# Tuning a nanobody against a Pseudomonas CdiI immunity protein

The surface this nanobody covers is a short stretch of helix and the loops near it, where many acidic side chains lie among a few nonpolar and aromatic ones. It belongs to a CdiI immunity protein domain-containing protein from Pseudomonas.

Target sequence: MKLTPELSILRSLLFTYSIENYDDPERERFIASKNINNETELADLFEKLTKPEFLSYKLEIQQWHIETLQHYLNTDENFNSVFYLLDTYFDDEITDHRQFMSVLLRCLQNYTTEATTSK

Starting nanobody: QVQLVESGGGLVQAGDSLRLSCAASGRTSGILAMGWFRQALGKEREFVAVISVVRGKTYYTDSVKGRFTISRDNAKNTVYLQMNSLKPEDTAVYYCARGLNPRRLIRGGTSPKIYWGQGTQVTVSS

Computed backbone of the complex, before any changes:
């Protein structure tokens, strides 16, 4: 397998929230309406805006994201390189990058489980 | 296009109040914060107060906390600055601004999507 853990794919996945994304006032207001430091509200964001893109990837690529998150969360990685140049519509500063990524991991794992049990 | 029309400036005495208004029109995408900045003679423009368009959270520079209140009328797309207990140090040209979000608007700098009004003079005599 040639896919090894890679932080840059997480940055690409989070592009949905970027100010560089196409103009969409409704999406922008929805992103700004959530407290991204609250796990439930953050999961709501991922469900609406990240889940469709993630599930459009081939299964190998979906697993690559999950394995990347699992790998770096098992180290002392702070994910600064993912967020450094990622300007977003979030209304709040992210206070804990690792907590943000832990919520993302949990959500992505749930999405793959849902997809494999549905027809 | 974004257009910002300011009003409410003037000459007052220390201790007086003034209310500034800024009506905004045009594009709404990428513009989720509004606020007020000021520039005193010989000084750099500084952040005064900012409000989040969506959540209504407010931010103030330390020197105006407790005296100034920012508010917004979403229906009219208008932001207000109520300035109480005015001091000579508050004398400045006050600028209405719209920006991406509160953090970017407050930080300012080289952010490409900050839109400025023409400014309104506030003069507080001692």
């Amino acid at each position: 397998m040639k896919l090894t853990p890679e932080l840059s794919i997480l940055r690409s996945l989070l592009f949905t929230y970027s100010i560089e994304n196409y103009d969409d006032p409704e999406r922008e207001r929805f992103i700004a309406s959530k407290n991204i430091n609250n796990e439930t509200e953050l999961a709501d964001l991922f469900e609406k805006l990240t889940k469709p893109e993630f599930l459009s990837y081939k299964l190998e690529i979906q697993q690559w994201h999950i394995e990347t998150l699992q790998h770096y969360l098992n180290t002392d990685e702070n994910f600064n390189s993912v967020f450094y140049l990622l300007d977003t519509y979030f209304d709040d500063e992210i206070t804990d990058h690792r907590q943000f990524m832990s919520v993302l991991l949990r959500c992505l794992q749930n999405y793959t489980t849902e997809a494999t049990t549905s027809k | 296009q974004v257009q910002l029309v300011e009003s409410g400036g003037g000459l007052v005495q220390a201790g007086d109040s003034l209310r500034l208004s800024c009506a905004a029109s045009g594009r709404t995408s990428g513009i989720l914060a509004m606020g007020w900045f000021r520039q005193a003679l010989g000084k750099e423009r500084e952040f005064v107060a900012v409000i989040s368009v969506v959540r209504g959270k407010t931010y103030y520079t330390d020197s105006v906390k407790g005296r100034f209140t920012i508010s917004r009328d979403n229906a009219k797309n208008t932001v207000y600055l109520q300035m109480n207990s005015l001091k000579p140090e508050d004398t400045a040209v006050y600028y209405c601004a719209r920006g991406l979000n509160p953090r970017r608007l407050i930080r300012g700098g080289t952010s490409p999507k900050i839109y400025w009004g023409q400014g309104t003079q506030v003069t507080v005599s001692s």

Every structure and binding verdict here comes from prediction, and none from measurement. Residues are numbered sequentially along each chain, not by an antibody scheme. Each candidate makes one or two swaps in the template, meaning the best nanobody so far, and is compared with it. The first template is the starting nanobody, which has no reliably modelled position on the target.

## 1. Gly30→Tyr/Leu32→His

Predicted binding by the Gly30→Tyr/Leu32→His candidate trails that of the template. Both swaps put polar rings into the binder's CDR1 loop. Neither design settles into a dependable pose, so contacts cannot explain the difference, and the template stays.

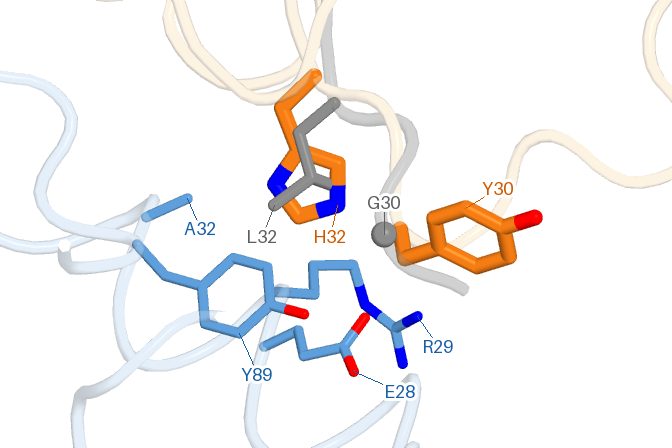
Gly30→Tyr/Leu32→His near target Glu28, Arg29, Ala32 and Tyr89, with old side chains gray, new ones orange and target residues blue. The close-ups each come from a single predicted structure, whose polar contacts are dashed; a bond that most other predictions lack is treated as absent in the text.

## 2. Arg103→Asn

In CDR3, the Arg103→Asn swap increases the binder's predicted affinity. A credible pose appears, with Asn103 hydrogen-bonding to the target's Glu93 and resting against it. Arginine might seem the natural partner for glutamate, but a shorter side chain may fit this spot more easily. This candidate becomes the template.

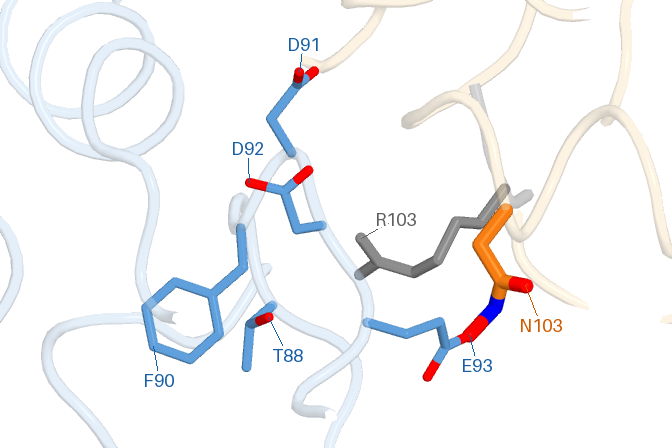
Arg103→Asn beside target Asp91, Asp92 and Glu93.

## 3. Ser29→His/Leu32→His

With Ser29→His/Leu32→His, the nanobody is likely a far poorer binder than the template. There, Ser29 hydrogen-bonds to the target's Glu28, while Leu32 lies against Glu28 and Tyr89. The two histidines leave no trustworthy pose. Losing a small hydroxyl, losing a nonpolar contact, or both could be responsible.

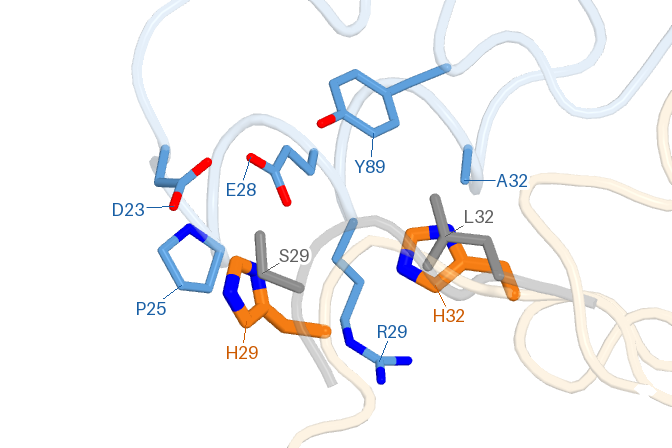
Ser29→His/Leu32→His with target Asp23, Pro25, Glu28 and Tyr89.

## 4. Tyr59→Arg/Leu100→Asp

The Tyr59→Arg/Leu100→Asp candidate falls behind the template in computed binding, and its placement becomes uncertain. The binder's Tyr59 has no stable contact to lose, but Leu100 sits against the target's Ile19 and Tyr89. Aspartate is the likelier culprit, since burying a charge against such side chains is costly.

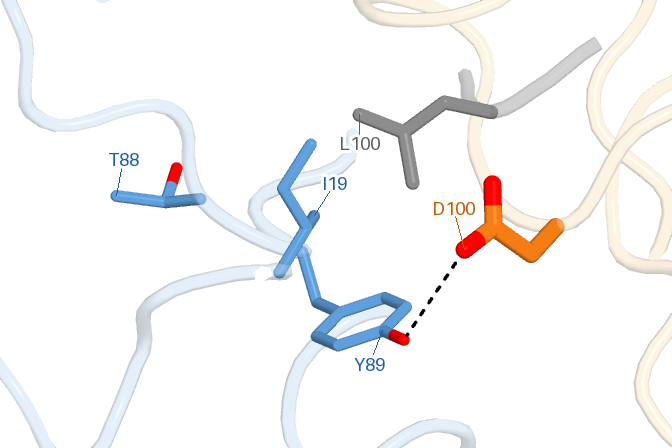
Leu100→Asp with target Ile19, Thr88 and Tyr89.

## 5. Leu32→Trp/Val54→Asp

Together, Leu32→Trp/Val54→Asp sharply decrease the expected affinity, and no convincing pose remains. In the template, Leu32 meets the target's Glu28 and Tyr89, and Val54 in CDR2 nestles against its helix at Arg29, Ala32 and Ser33. One swap adds bulk and the other puts charge into a close contact; this candidate cannot separate their effects.

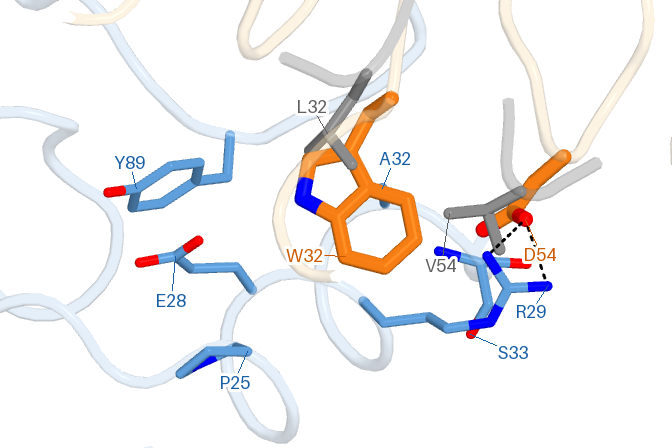
Leu32→Trp/Val54→Asp with target Glu28, Arg29, Ala32, Ser33 and Tyr89.

## 6. Leu32→Phe/Leu100→Tyr

Leu32→Phe/Leu100→Tyr likely makes a far better binder than the template. Phe32 keeps leucine's contacts with the target's Glu28 and Tyr89 and reaches its Arg29 and Ala32 too. Tyr100 still covers the target's Ile19 and Tyr89, and now touches and hydrogen-bonds to Asp87.

The binder's Lys113 also gains contacts with the target's Ile19 and Tyr89, although Ser29, Gly30 and Asn101 each give up a hydrogen bond. Broad rings plausibly fill the space better than leucines, but neither swap can claim the gain alone. Both pass into the new template.

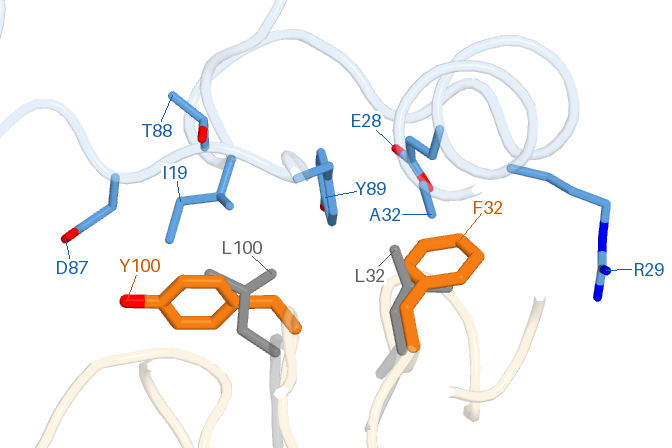
Leu32→Phe/Leu100→Tyr with target Ile19, Glu28, Arg29, Ala32, Asp87 and Tyr89.

## 7. Arg55→Ser/Asn101→Ser

Modelled binding by Arg55→Ser/Asn101→Ser falls far short of the template's. The binder's Arg55 lies along the target's Ser33, Lys34 and Asn35 and forms salt bridges with Asp91 and Asp92, whereas serine only grazes Asp91. At position 101, a hydrogen bond to the target's Thr88 backbone gives way to faint contact. Both serines seem too short, and the first also lacks the charge.

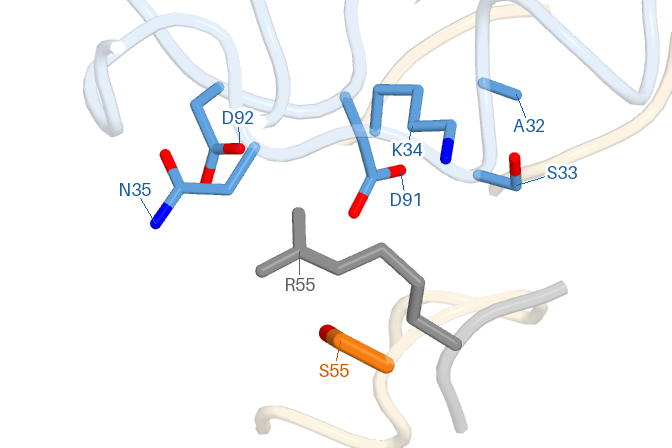
Arg55→Ser with target Ser33, Lys34, Asn35, Asp91 and Asp92.

## 8. Arg55→Tyr/Tyr100→Met

The Arg55→Tyr/Tyr100→Met swaps greatly reduce predicted affinity, leaving the pose unresolved. Tyrosine has bulk but no positive charge for the target's Asp91 and Asp92. Methionine is nonpolar but offers no ring to its Ile19 and Tyr89 and no hydroxyl to Asp87. Either loss could matter.

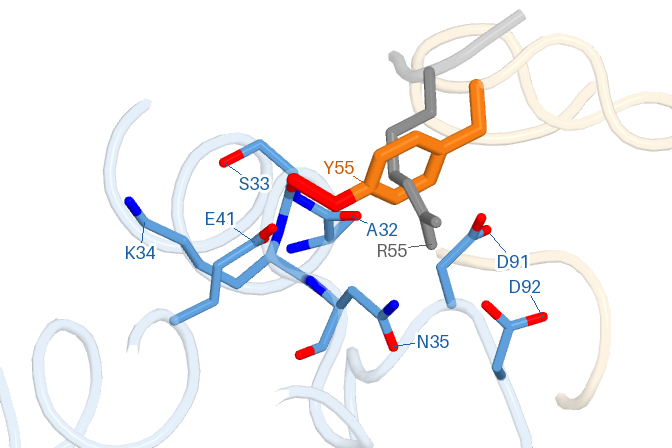
Arg55→Tyr with target Ser33, Lys34, Asn35, Asp91 and Asp92.

## 9. Phe32→Trp/Met34→Glu

Phe32→Trp/Met34→Glu is expected to bind better than the template. Trp32 retains phenylalanine's contacts, extends to the target's Pro25 and hydrogen-bonds to Glu28, as its ring NH allows. The binder's Arg27 gains a salt bridge with the target's Asp23, and Ser29 settles against Asp23 and Pro25.

Position 34 makes no lasting target contact before or after, so tryptophan is the more obvious cause, though an indirect role for Glu34 is possible. The result also casts suspicion on Val54→Asp in candidate 5. The template takes both swaps.

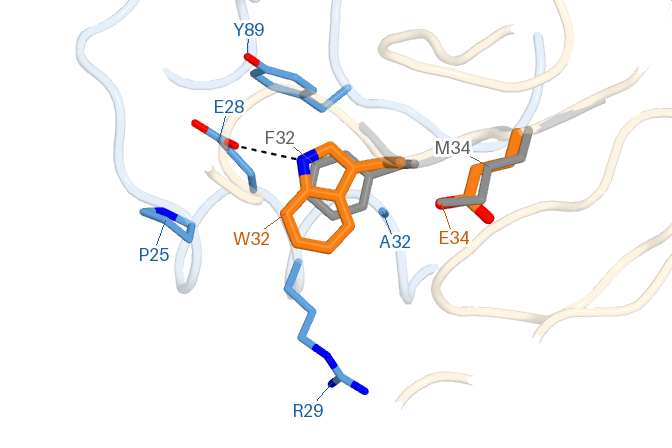
Phe32→Trp/Met34→Glu with target Pro25, Glu28, Arg29, Ala32 and Tyr89.

## 10. Tyr100→Gly/Pro102→Lys

The Tyr100→Gly/Pro102→Lys candidate lags far behind the template in predicted binding. Tyr100 covers the target's Ile19, Asp87 and Tyr89, while glycine only brushes this area. Lys102 trades proline's close fit against the target's Asp91 for a hydrogen bond to that residue's backbone. Removing a ring and a rigid proline may both empty the contact and loosen CDR3.

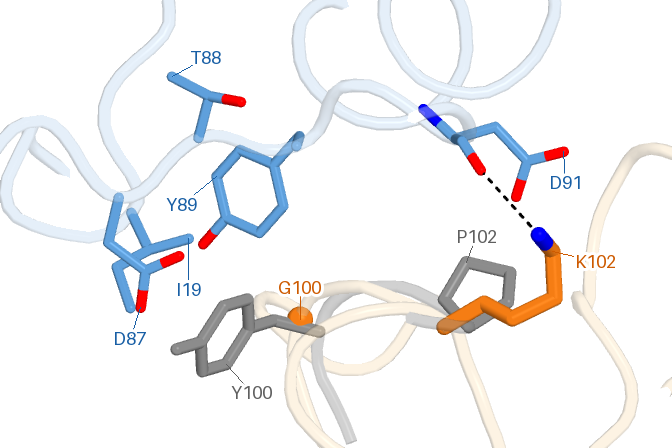
Tyr100→Gly/Pro102→Lys with target Ile19, Asp87, Tyr89 and Asp91.

## 11. Tyr100→Lys

On its own, Tyr100→Lys steeply lowers the computed affinity. Lysine still touches the target's Ile19 and Tyr89 but not Asp87, and the binder's Lys113 loses its hydrogen bonds to the first two. A new salt bridge from the binder's Arg104 to the target's Asp87 does not compensate. This single swap suggests that the site prefers tyrosine's broad ring to a flexible, charged chain.

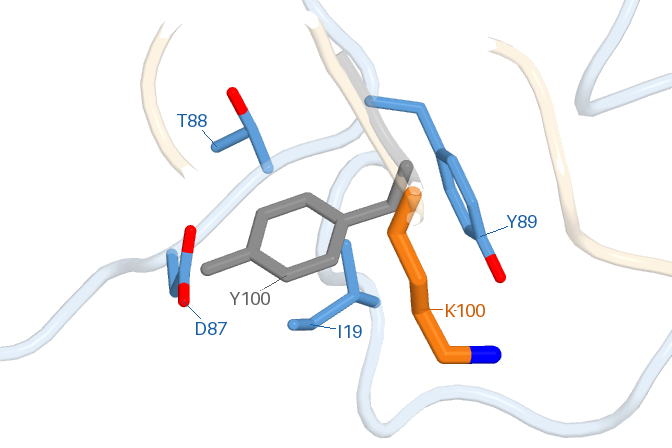
Tyr100→Lys with target Ile19, Asp87, Thr88 and Tyr89.

## 12. Tyr59→Arg

Tyr59→Arg is likely on par with the template, which is retained. Tyrosine only skims the target's Asp91, and arginine finds no regular partner. Nearby, the binder's Lys57 gains a salt bridge to that aspartate while Ser52 loses a hydrogen bond to it. This tolerance supports blaming Leu100→Asp in candidate 4, although the template has changed since.

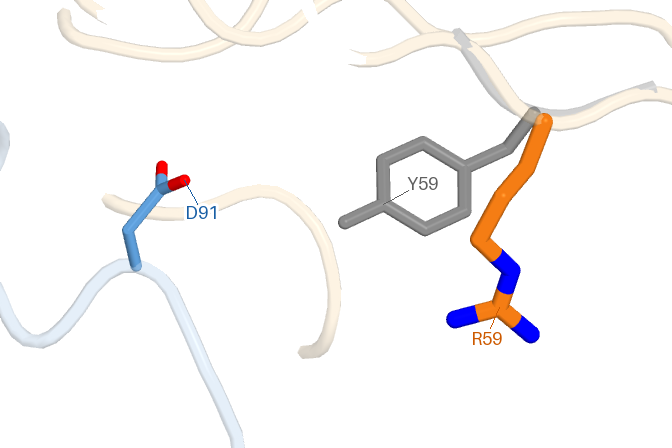
Tyr59→Arg near target Asp91.

## 13. Arg27→Gly/Asn103→Ser

Predicted binding by Arg27→Gly/Asn103→Ser resembles that of the template, so neither swap is kept. Gly27 gives up the salt bridge to the target's Asp23, while Ser103 leans on its Glu93 as asparagine does. Unless the effects cancel, that bridge adds little and either small polar residue serves at position 103.

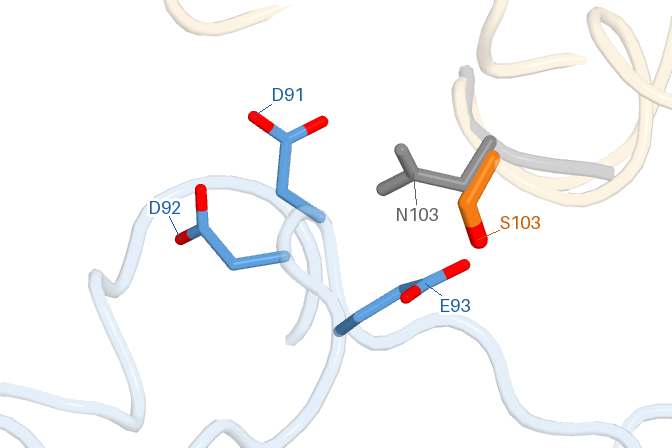
Asn103→Ser beside target Asp91, Asp92 and Glu93.

## 14. Asn101→Val

The Asn101→Val swap decreases the binder's expected affinity. Valine touches the target's Tyr89 and Phe90, but its side chain cannot replace asparagine's hydrogen bond to the Thr88 backbone. The binder's Tyr100 also loses contact with the target's Asp87 and Tyr89, although Arg104 gains a salt bridge to Asp87. Asparagine may therefore help hold the neighboring ring in place.

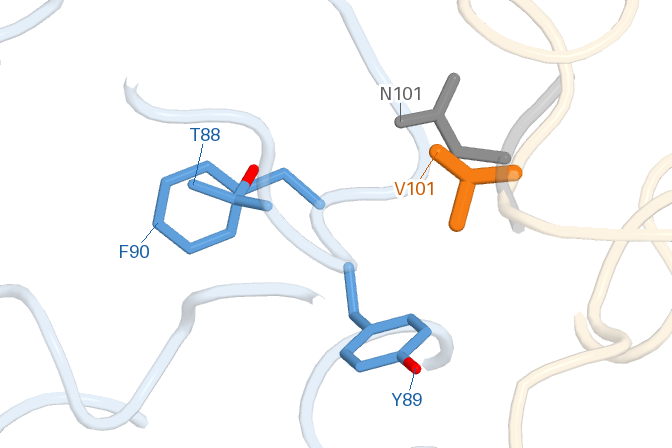
Asn101→Val with target Thr88, Tyr89 and Phe90.

## 15. Arg55→Asp/Tyr100→Phe

Arg55→Asp/Tyr100→Phe is likely a much poorer binder than the template, and cannot be placed with confidence. Aspartate puts a negative charge where arginine pairs with the target's Asp91 and Asp92, inviting repulsion. Phenylalanine keeps the ring that covers its Ile19 and Tyr89 but drops the hydroxyl. Charge reversal is the stronger suspect, though the hydroxyl's value remains untested by itself.

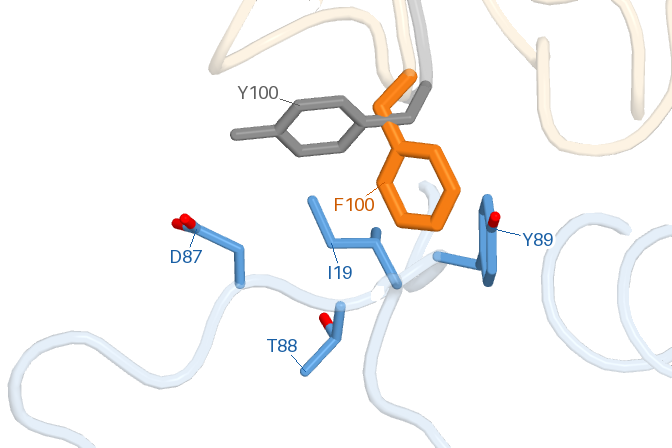
Tyr100→Phe, with the variant laid onto the template's pose, near target Ile19, Asp87, Thr88 and Tyr89.

## What the target wants

The best design is candidate 9, which carries Leu32→Trp/Met34→Glu/Leu100→Tyr/Arg103→Asn relative to the start. It has a confidently modelled interface and is predicted to bind far better than the starting nanobody.

Final nanobody: QVQLVESGGGLVQAGDSLRLSCAASGRTSGIWAEGWFRQALGKEREFVAVISVVRGKTYYTDSVKGRFTISRDNAKNTVYLQMNSLKPEDTAVYYCARGYNPNRLIRGGTSPKIYWGQGTQVTVSS

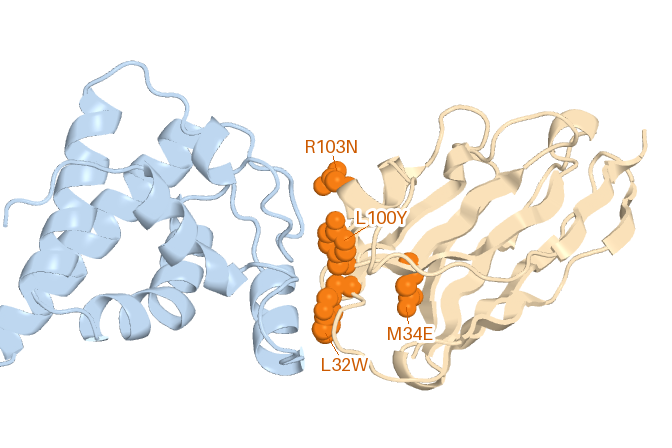
The whole final complex, with the target pale blue, the binder pale orange and the side chains that differ from the start as orange spheres.

The predictions favor two aromatic anchors on the binder, both touching the target's Tyr89. Trp32 spreads across the target's helix from Pro25 to Ala32, and Tyr100 covers its Ile19 and Asp87, with the binder's Lys113 hydrogen-bonding nearby.

Around these anchors, they favor Asn101 for its hydrogen bond to the target's Thr88 backbone, and a small polar residue at position 103 beside its Glu93. They also point to a long, positive Arg55 facing the target's Asp91 and Asp92 and a compact, nonpolar Val54 against its helix, though neither is ever swapped alone. Binder positions 27 and 59 look tolerant.

The clearest swaps to avoid are lysine at 100, valine at 101 and a return to arginine at 103. Paired swaps also argue against histidine at 32, aspartate at 54, 55 or 100, and glycine at 100. On this acidic surface, the predictions favor positive charge only where it fits, and never as a substitute for the aromatic anchor at 100.